User: This site asks a binder to satisfy opposite charges at close quarters: acidic and basic side chains crowd together, with only small greasy patches between them. The target is a putative pterin-4-alpha-carbinolamine dehydratase from bacteria, and the binder is a nanobody. What makes a nanobody better here?
Target sequence: MGTGTHQPLTSQRCEACRRDSPRVTADEVSALKPQIPGWELLERDGVDRLEREYKFRDFASALAFTNRIGELAEGEGHHPRVVTEWGKVGVAWWTHKIRGLHRNDFIMAAKTDEIADQLYP
Starting nanobody: QVQLAETGGGLVQPGGARTLSCAASESNIRFNTMGWYRQAPGKPRELVAEINFFGLTFYGDSLKGRFTISRDNAANTVNLQMNNLAPEDTALYYCNARLIRDDEHTDYWGQGTQVTVSS

Modelled complex:
Amino acid sequence: MGTGTHQPLTSQRCEACRRDSPRVTADEVSALKPQIPGWELLERDGVDRLEREYKFRDFASALAFTNRIGELAEGEGHHPRVVTEWGKVGVAWWTHKIRGLHRNDFIMAAKTDEIADQLYP
Amino acid sequence: QVQLAETGGGLVQPGGARTLSCAASESNIRFNTMGWYRQAPGKPRELVAEINFFGLTFYGDSLKGRFTISRDNAANTVNLQMNNLAPEDTALYYCNARLIRDDEHTDYWGQGTQVTVSS
């Protein structure tokens, strides 16, 4: 049962991922990336991942955003790397089991953007 | 054995309001998310709203801020307040609760409650 409907990423849910689940293809990236234009797809240590840095007024705002990302992650059962500093938060999504990118990572990136927009428009 | 009981469906006039309610039979289960999906004839089931255990919400694209979801974790209930209903909101509305344990996703679904918006 895939996500055969074409809905915005923020309306989709993470699915269970196994070690043998396929990574996203180049065609899939091309279709999905436009929904998360502020995210950079890059490689670190042989693993493709999605990264974005968000700017905030102070540490309190950055920490509040960090906590909201944590709540999102617990709700979807998929977890990011988050680096919180005064005035900024770096967020990275990838799927550890496949050492790369899954559709789940794009879903989470889009939901991360939505949280940022709602919290600090 | 989890069962979801939906209430609140029925006939409503355009511009009207309705609250859908859903209760899970097991109050001791902490669901990762609870929410509402809908399906109109000939169309795929689509997200209406979901809310996680911490209160974070996500809404379907076509709702334009007319719907509000809320959740009572202690009672394992989820409510959907629907305002300014239009004929395109006519559908069978399904309650969903999702449990995630060790990367396994289990979805529970209600039988659905019909909402019909007629002129």

Expert: Start with the target's surface. E71, E74 and E76 supply negative charge, R13, K97 and K111 positive charge, and L72 and I115 a greasy patch. In the starting model, binder D103 pairs with K97, D107 pairs with R13, and L56 and F58 cover L72. Nothing here is measured: the structures are predicted, and each effect comes from comparing the model's scores for the two interfaces. Residues are counted sequentially along each chain, not by an antibody scheme.

User: I'd be very thankful if you could tell me whether the N32→Y variant, edited in CDR1, loses or gains affinity relative to the starting design.

Expert: It is predicted to lose affinity, by a wide margin, so the starting design remains the parent. N32's side chain hydrogen-bonds to the backbone of target E74. With Y32 the model settles on no trustworthy pose, so there are no new contacts to read. Tyrosine is much bulkier than asparagine, and poor fit is a plausible reason.

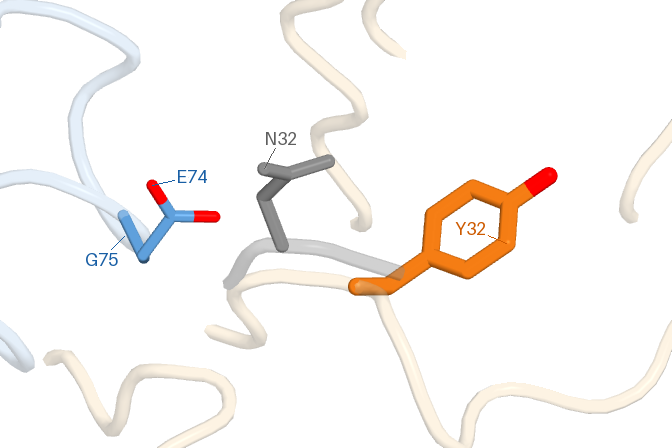
N32→Y near target residues E74 and G75, laid onto the earlier design's pose, with the old side chain gray, the new one orange and the target blue. In every panel, a dashed line is a polar contact in that particular model; the discussion ignores those that don't recur across predictions.

User: Does the CDR2 swap L56→F with F58→L improve binding, or is it a liability?

Expert: It's a predicted liability, and the parent stands. F56 still covers L72 and I115 and adds R68 and E71, but L58 leaves L72, K111 and E114 for S11. The whole pose shifts. Binder R30 and D102 gain salt bridges with E74 and K97, while E50 loses its salt bridge with K111 and T33 its hydrogen bond to R13. Perhaps the smaller leucine covers too little at 58, but the two edits aren't separated.

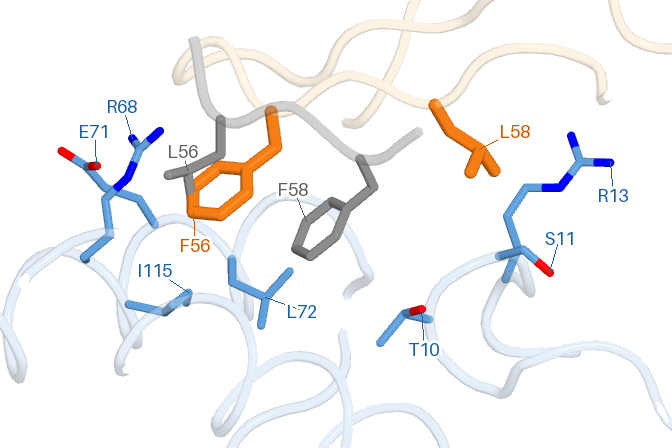
L56→F and F58→L near target residues S11, R68, E71, L72 and I115.

User: May I ask you to tell me whether the F54→N, L56→W, I100→V variant binds the target less or more avidly than the parent? The first two edits are in CDR2, the third in CDR3.

Expert: Far less avidly, by prediction, so none of the three is kept. In the parent, F54 rests on E71 and E74, L56 on L72 and I115, and I100 on E76 and G77. The variant's pose is too uncertain to show what replaces them. Swapping an aromatic ring for small, polar asparagine may cost packing, but any of the edits could be responsible.

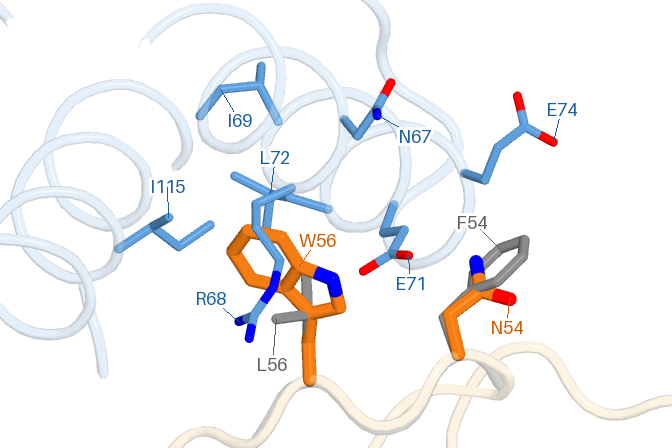
F54→N and L56→W near target residues R68, E71, L72, E74 and I115, laid onto the earlier design's pose.

User: Does F54→L with F58→P, both in CDR2, disrupt the binder's association with the target?

Expert: Yes, association is predicted to be strongly disrupted, and the parent is unchanged. Both phenylalanines touch the target: F54 at E71 and E74, F58 at L72, K111 and E114. Neither replacement can be placed with confidence. Proline stiffens a backbone, which might upset the loop, though this pair can't show which edit does the harm.

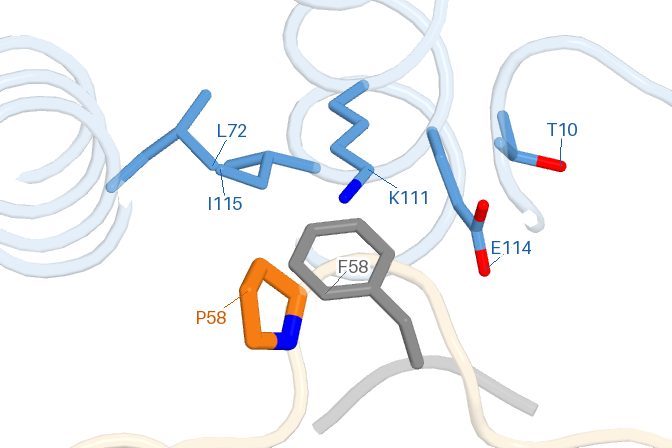
F58→P near target residues L72, K111, E114 and I115, laid onto the earlier design's pose.

User: Does F54→M alone give this binder better affinity for the target than the parent has?

Expert: No, much poorer affinity is predicted, and F54 stays. This time the edit is isolated. Methionine is greasy and fairly large, yet the model loses its confident pose, so the phenylalanine's contacts with E71 and E74 have no readable successor. The aromatic ring itself may matter, but the contacts don't prove it.

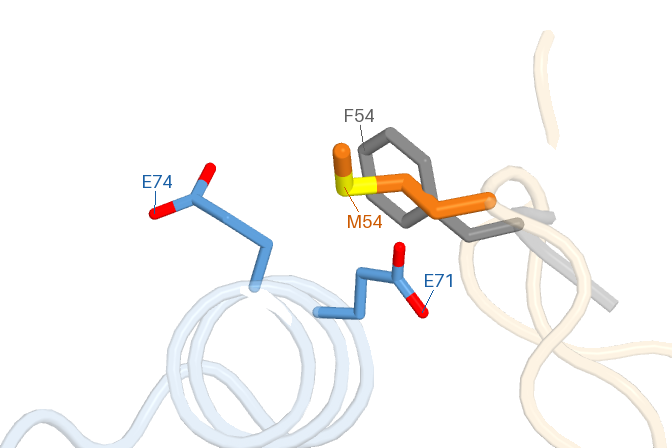
F54→M near target residues E71 and E74.

User: I'd be very thankful if you could tell me whether the F53→M variant, one position earlier in CDR2, loses or gains affinity relative to the parent.

Expert: It is predicted to gain affinity, so F53→M is carried forward and this variant becomes the parent. F53 has no steady contact with the target, whereas M53 rests against E74. The likely reason is modest: a side chain that was idle now adds some packing.

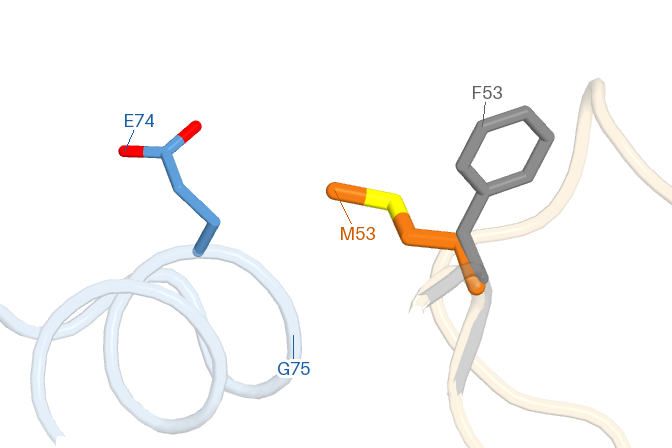
F53→M near target residues E74 and G75.

User: Does N28→D in CDR1 with N52→Y in CDR2 improve binding, or is it a liability?

Expert: It improves binding by a large predicted margin, and both edits join the parent. N52 makes one hydrogen bond, to the backbone of E71. Y52 packs across E71, L72, G75 and E76 and hydrogen-bonds to E76 and K111. Residue 28 touches nothing steadily before or after. Some contacts go, including N32's bond to E74 and T33's to R13. Tyrosine's mix of ring and polar group suits a greasy spot ringed by charge, which probably explains much of the gain, though the pair was not split.

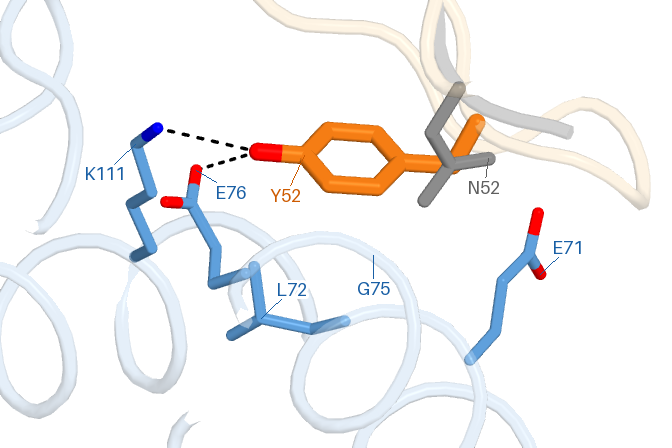
N52→Y near target residues E71, L72, G75, E76 and K111.

User: May I ask you to tell me whether the H105→I variant, in CDR3, binds the target less or more avidly than the parent?

Expert: About equally avidly, by prediction, so H105 is retained. The histidine hydrogen-bonds to the backbones of C14 and A16 and packs on C14, E15 and A16; I105 keeps only E15. Losing that much with so little effect suggests that these contacts contribute little.

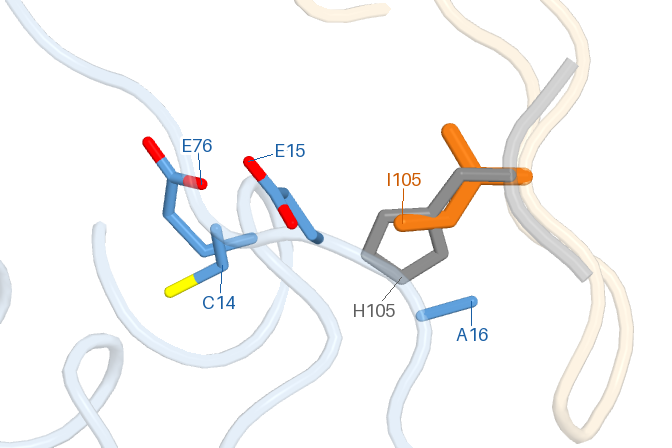
H105→I near target residues C14, E15, A16 and E76.

User: Does the variant with Y52→V and F54→Y in CDR2 and R98→K in CDR3 disrupt the binder's association with the target?

Expert: Yes, association is predicted to be severely disrupted, and the parent holds. The pose can't be trusted, so only the old contacts are informative: Y52's broad packing and hydrogen bonds, F54's packing on E71, and R98's salt bridge with E76. Valine has neither ring nor polar group to replace tyrosine's, a likely cost, but the three edits are tangled together.

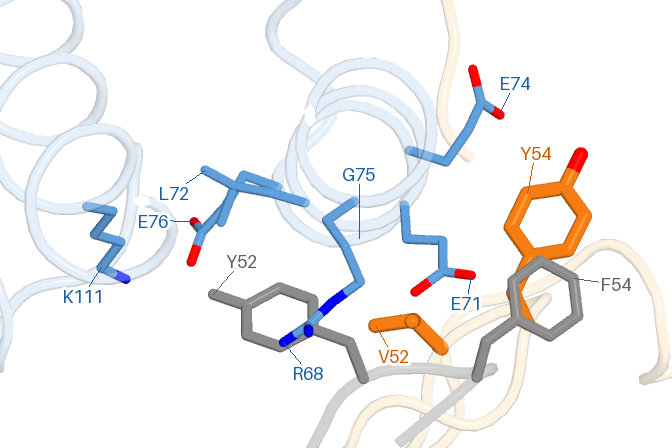
Y52→V and F54→Y near target residues R68, E71, L72, E76 and K111.

User: Does E104→D with H105→F, both in CDR3, give this binder better affinity for the target than the parent has?

Expert: No, about equal affinity is predicted, and neither edit is adopted. F105 packs on C14, E15 and A16 as histidine does, and reaches E76, but gives up the hydrogen bonds to C14 and A16. D104 merely grazes A16, where E104 has no steady contact. R98 also loses its salt bridge with E76. Extra packing may offset the lost polar contacts.

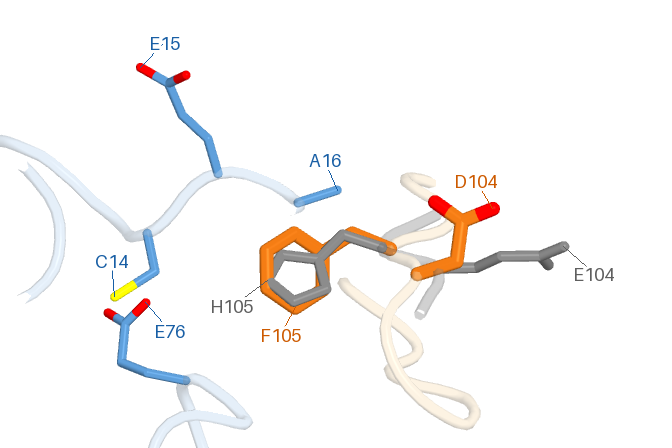
E104→D and H105→F near target residues C14, E15, A16 and E76.

User: I'd be very thankful if you could tell me whether the variant with Y52→S and F58→L in CDR2 and R98→Q in CDR3 loses or gains affinity relative to the parent.

Expert: It is predicted to lose a great deal of affinity, so the parent is kept. Again no reliable pose emerges. Serine is too small to span the surface that Y52 covers, from E71 to E76, and that is a reasonable suspicion. Still, F58's contacts with L72, K111 and E114 and R98's with R13 and E76 are at stake too, and no single edit can be blamed.

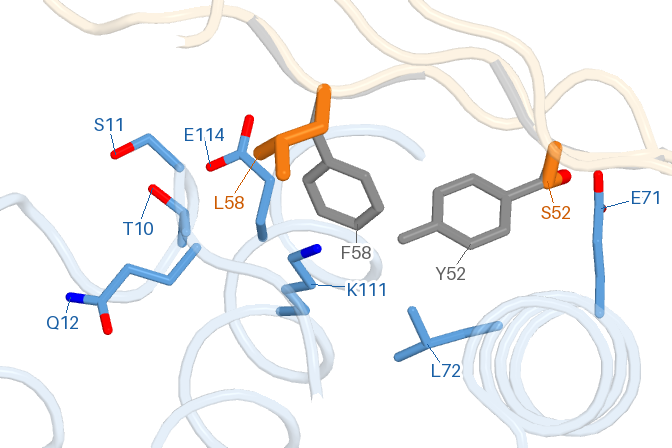
Y52→S and F58→L near target residues S11, E71, L72, K111 and E114, laid onto the earlier design's pose.

User: Does D103→E in CDR3 improve binding, or is it a liability?

Expert: Neither; it's predicted to be neutral, and D103 remains in the parent. Both side chains form a salt bridge with K97. The only recorded loss is H105's packing on C14. Since glutamate carries the same charge on a slightly longer side chain, the similar result makes sense.

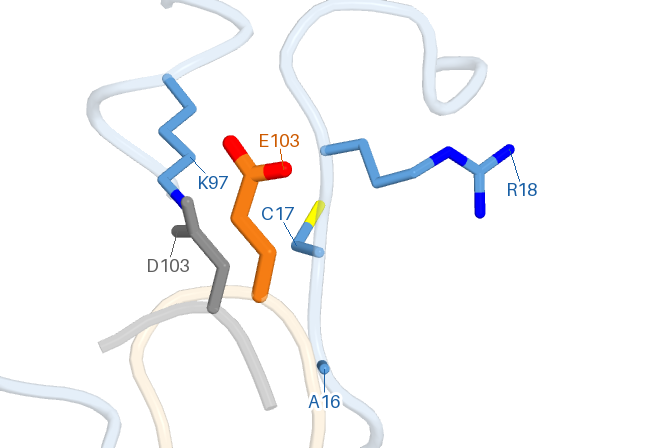
D103→E near target residues A16, R18 and K97.

User: May I ask you to tell me whether the variant with F54→R and G55→K in CDR2 and R98→N in CDR3 binds the target less or more avidly than the parent?

Expert: Less avidly, by prediction, so all three edits are dropped. R54 still packs on E71, but the backbone bond from position 54 to R68 is gone. K55 sits beside R68, and N98 loses the salt bridge with E76. Gains elsewhere, such as E50's salt bridge with R13, don't compensate. Crowding lysine against a like-charged arginine is one plausible cost, not an isolated one.

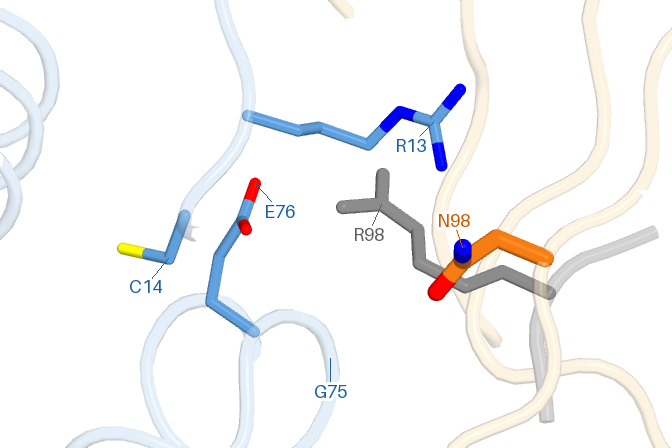
R98→N near target residues R13, C14, G75 and E76.

User: Does L56→G in CDR2 disrupt the binder's association with the target?

Expert: Yes, a large disruption is predicted, and L56 stays. As a single edit, this one is easier to read. The backbone bond from position 56 to E71 survives, but packing on E71, L72 and I115 disappears. F58 picks up I115, which evidently isn't enough. Glycine has no side chain to fill the greasy patch, and that fits the loss.

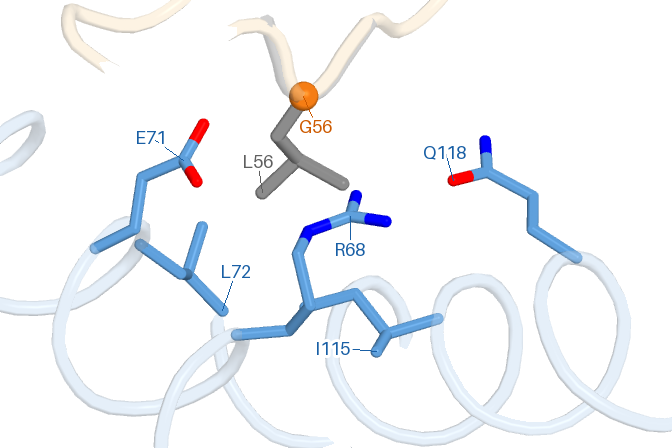
L56→G near target residues R68, E71, L72, I115 and Q118.

User: Does the variant with R30→I and T33→I in CDR1 and E50→N in CDR2 give this binder better affinity for the target than the parent has?

Expert: Yes, better affinity is predicted, and all three edits enter the parent. I33 packs on R13 and G75, replacing T33's hydrogen bond to the backbone of G75. E50 has a salt bridge with K111 but also crowds the like-charged E76; N50 gives up both and only brushes R13. Residue 30 has no steady contact either way. N32 regains its bond to E74's backbone, while R98 loses E76. Relief of the charge clash may help, but the edits' shares are unknown.

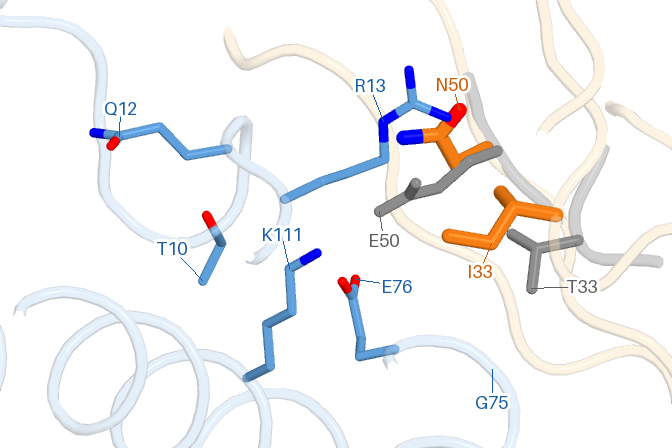
T33→I and E50→N near target residues R13, G75, E76 and K111.

User: I'd be very thankful if you could tell me whether the Y52→L variant, in CDR2, loses or gains affinity relative to the parent.

Expert: It is predicted to lose affinity heavily, so Y52 stays. L52 still packs on L72 and G75, but the contacts with E71 and E76 go, along with the hydrogen bonds to E76 and K111. F54's backbone bonds to R68 and E71 vanish as well. Greasiness alone seems insufficient here: leucine cannot supply tyrosine's polar contacts.

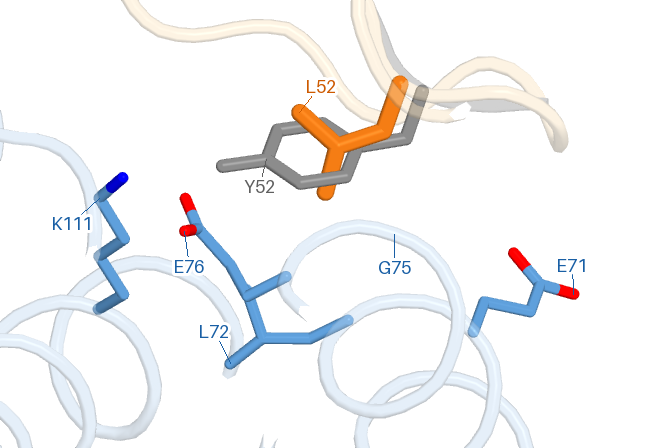
Y52→L near target residues E71, L72, G75, E76 and K111.

User: Does L56→Q in CDR2 with R98→E in CDR3 improve binding, or is it a liability?

Expert: It's a serious predicted liability, and the parent is unchanged. Q56 hydrogen-bonds to R68 and Q118 and keeps I115, but loses L72 and E71. E98 turns a like-charge contact with R13 into a salt bridge, yet the variant still fails. Polar glutamine probably suits the greasy patch less well than leucine, though the pair leaves E98's share open.

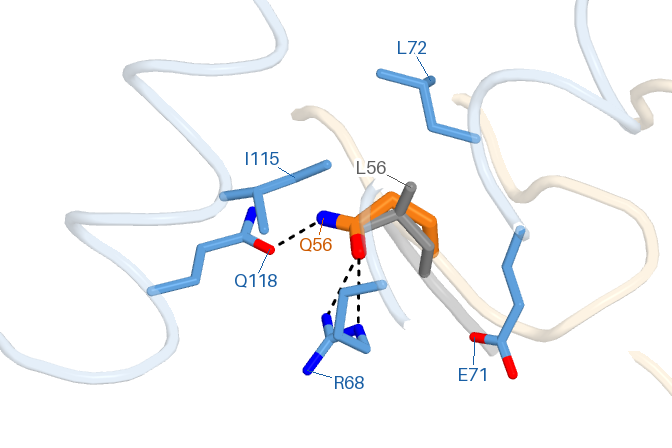
L56→Q near target residues R68, E71, L72, I115 and Q118.

User: May I ask you to tell me whether the I100→N variant, in CDR3, binds the target less or more avidly than the parent?

Expert: About equally avidly, by prediction, so I100 is left in place. Isoleucine packs on E76 and G77; asparagine instead hydrogen-bonds to the backbone of G75. One polar contact appears to stand in for a small greasy one.

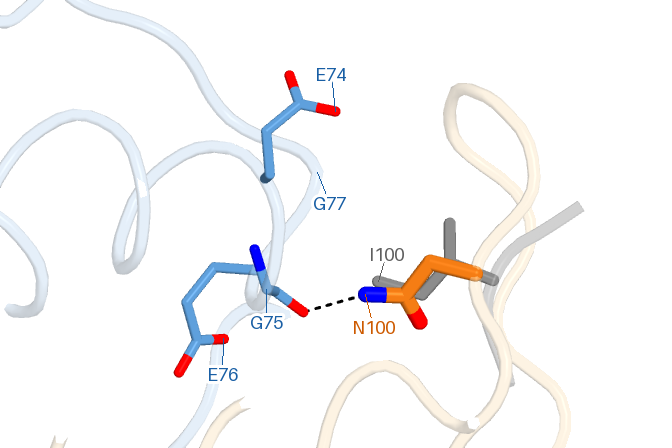
I100→N near target residues E74, G75, E76 and G77.

User: Which design stands best overall, and what does it carry?

Expert: The best is the parent that took on R30→I, T33→I and E50→N, on top of F53→M, N28→D and N52→Y. It is predicted to bind far better than the starting nanobody, with a confidently modelled interface. Whether it truly binds is unknown.
Final nanobody: QVQLAETGGGLVQPGGARTLSCAASESDIIFNIMGWYRQAPGKPRELVANIYMFGLTFYGDSLKGRFTISRDNAANTVNLQMNNLAPEDTALYYCNARLIRDDEHTDYWGQGTQVTVSS

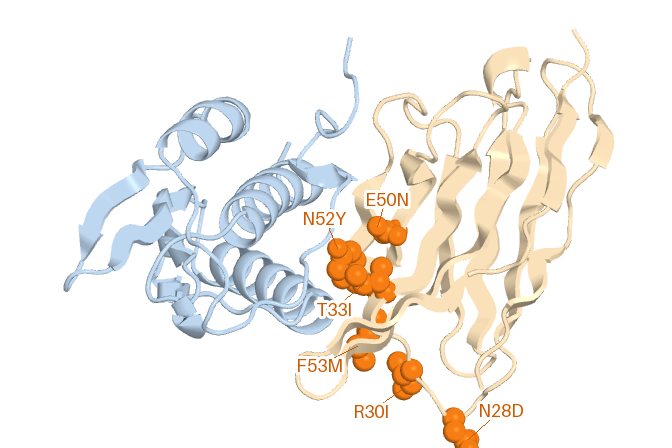
The whole final complex, target pale blue and binder pale orange, with the side chains that differ from the start as orange spheres.

User: So what does this target want from a binder?

Expert: The predictions favor a CDR2 that is both greasy and selectively polar. Position 52 wants tyrosine, which packs from E71 to E76 and hydrogen-bonds to E76 and K111; leucine alone fails there, and the variants with valine or serine fail too. Position 56 wants leucine against L72 and I115. Glycine clearly falls short, and phenylalanine, tryptophan and glutamine appear only in losing combinations. Position 54 favors phenylalanine, since even methionine is costly. F58 looks worth keeping, but it was never tested alone.

In CDR1, keep N32 for E74's backbone and avoid tyrosine there. Isoleucine at 33 and asparagine at 50 belong to a winning set, without individual proof. M53 adds a useful touch on E74.

CDR3 is more forgiving. Position 103 needs a negative charge for K97, and either acid serves. Position 105 tolerates isoleucine, and phenylalanine when paired with D104; position 100 accepts asparagine. Every variant that changes R98 does worse, but always alongside other edits, so caution is wiser than certainty. Y37, N96 and D107 all contact R13 and were never varied, so their worth is only inferred.

Above all, avoid shrinking the side chains that cover L72, and be wary of placing positive charge beside R68 or negative charge beside E76.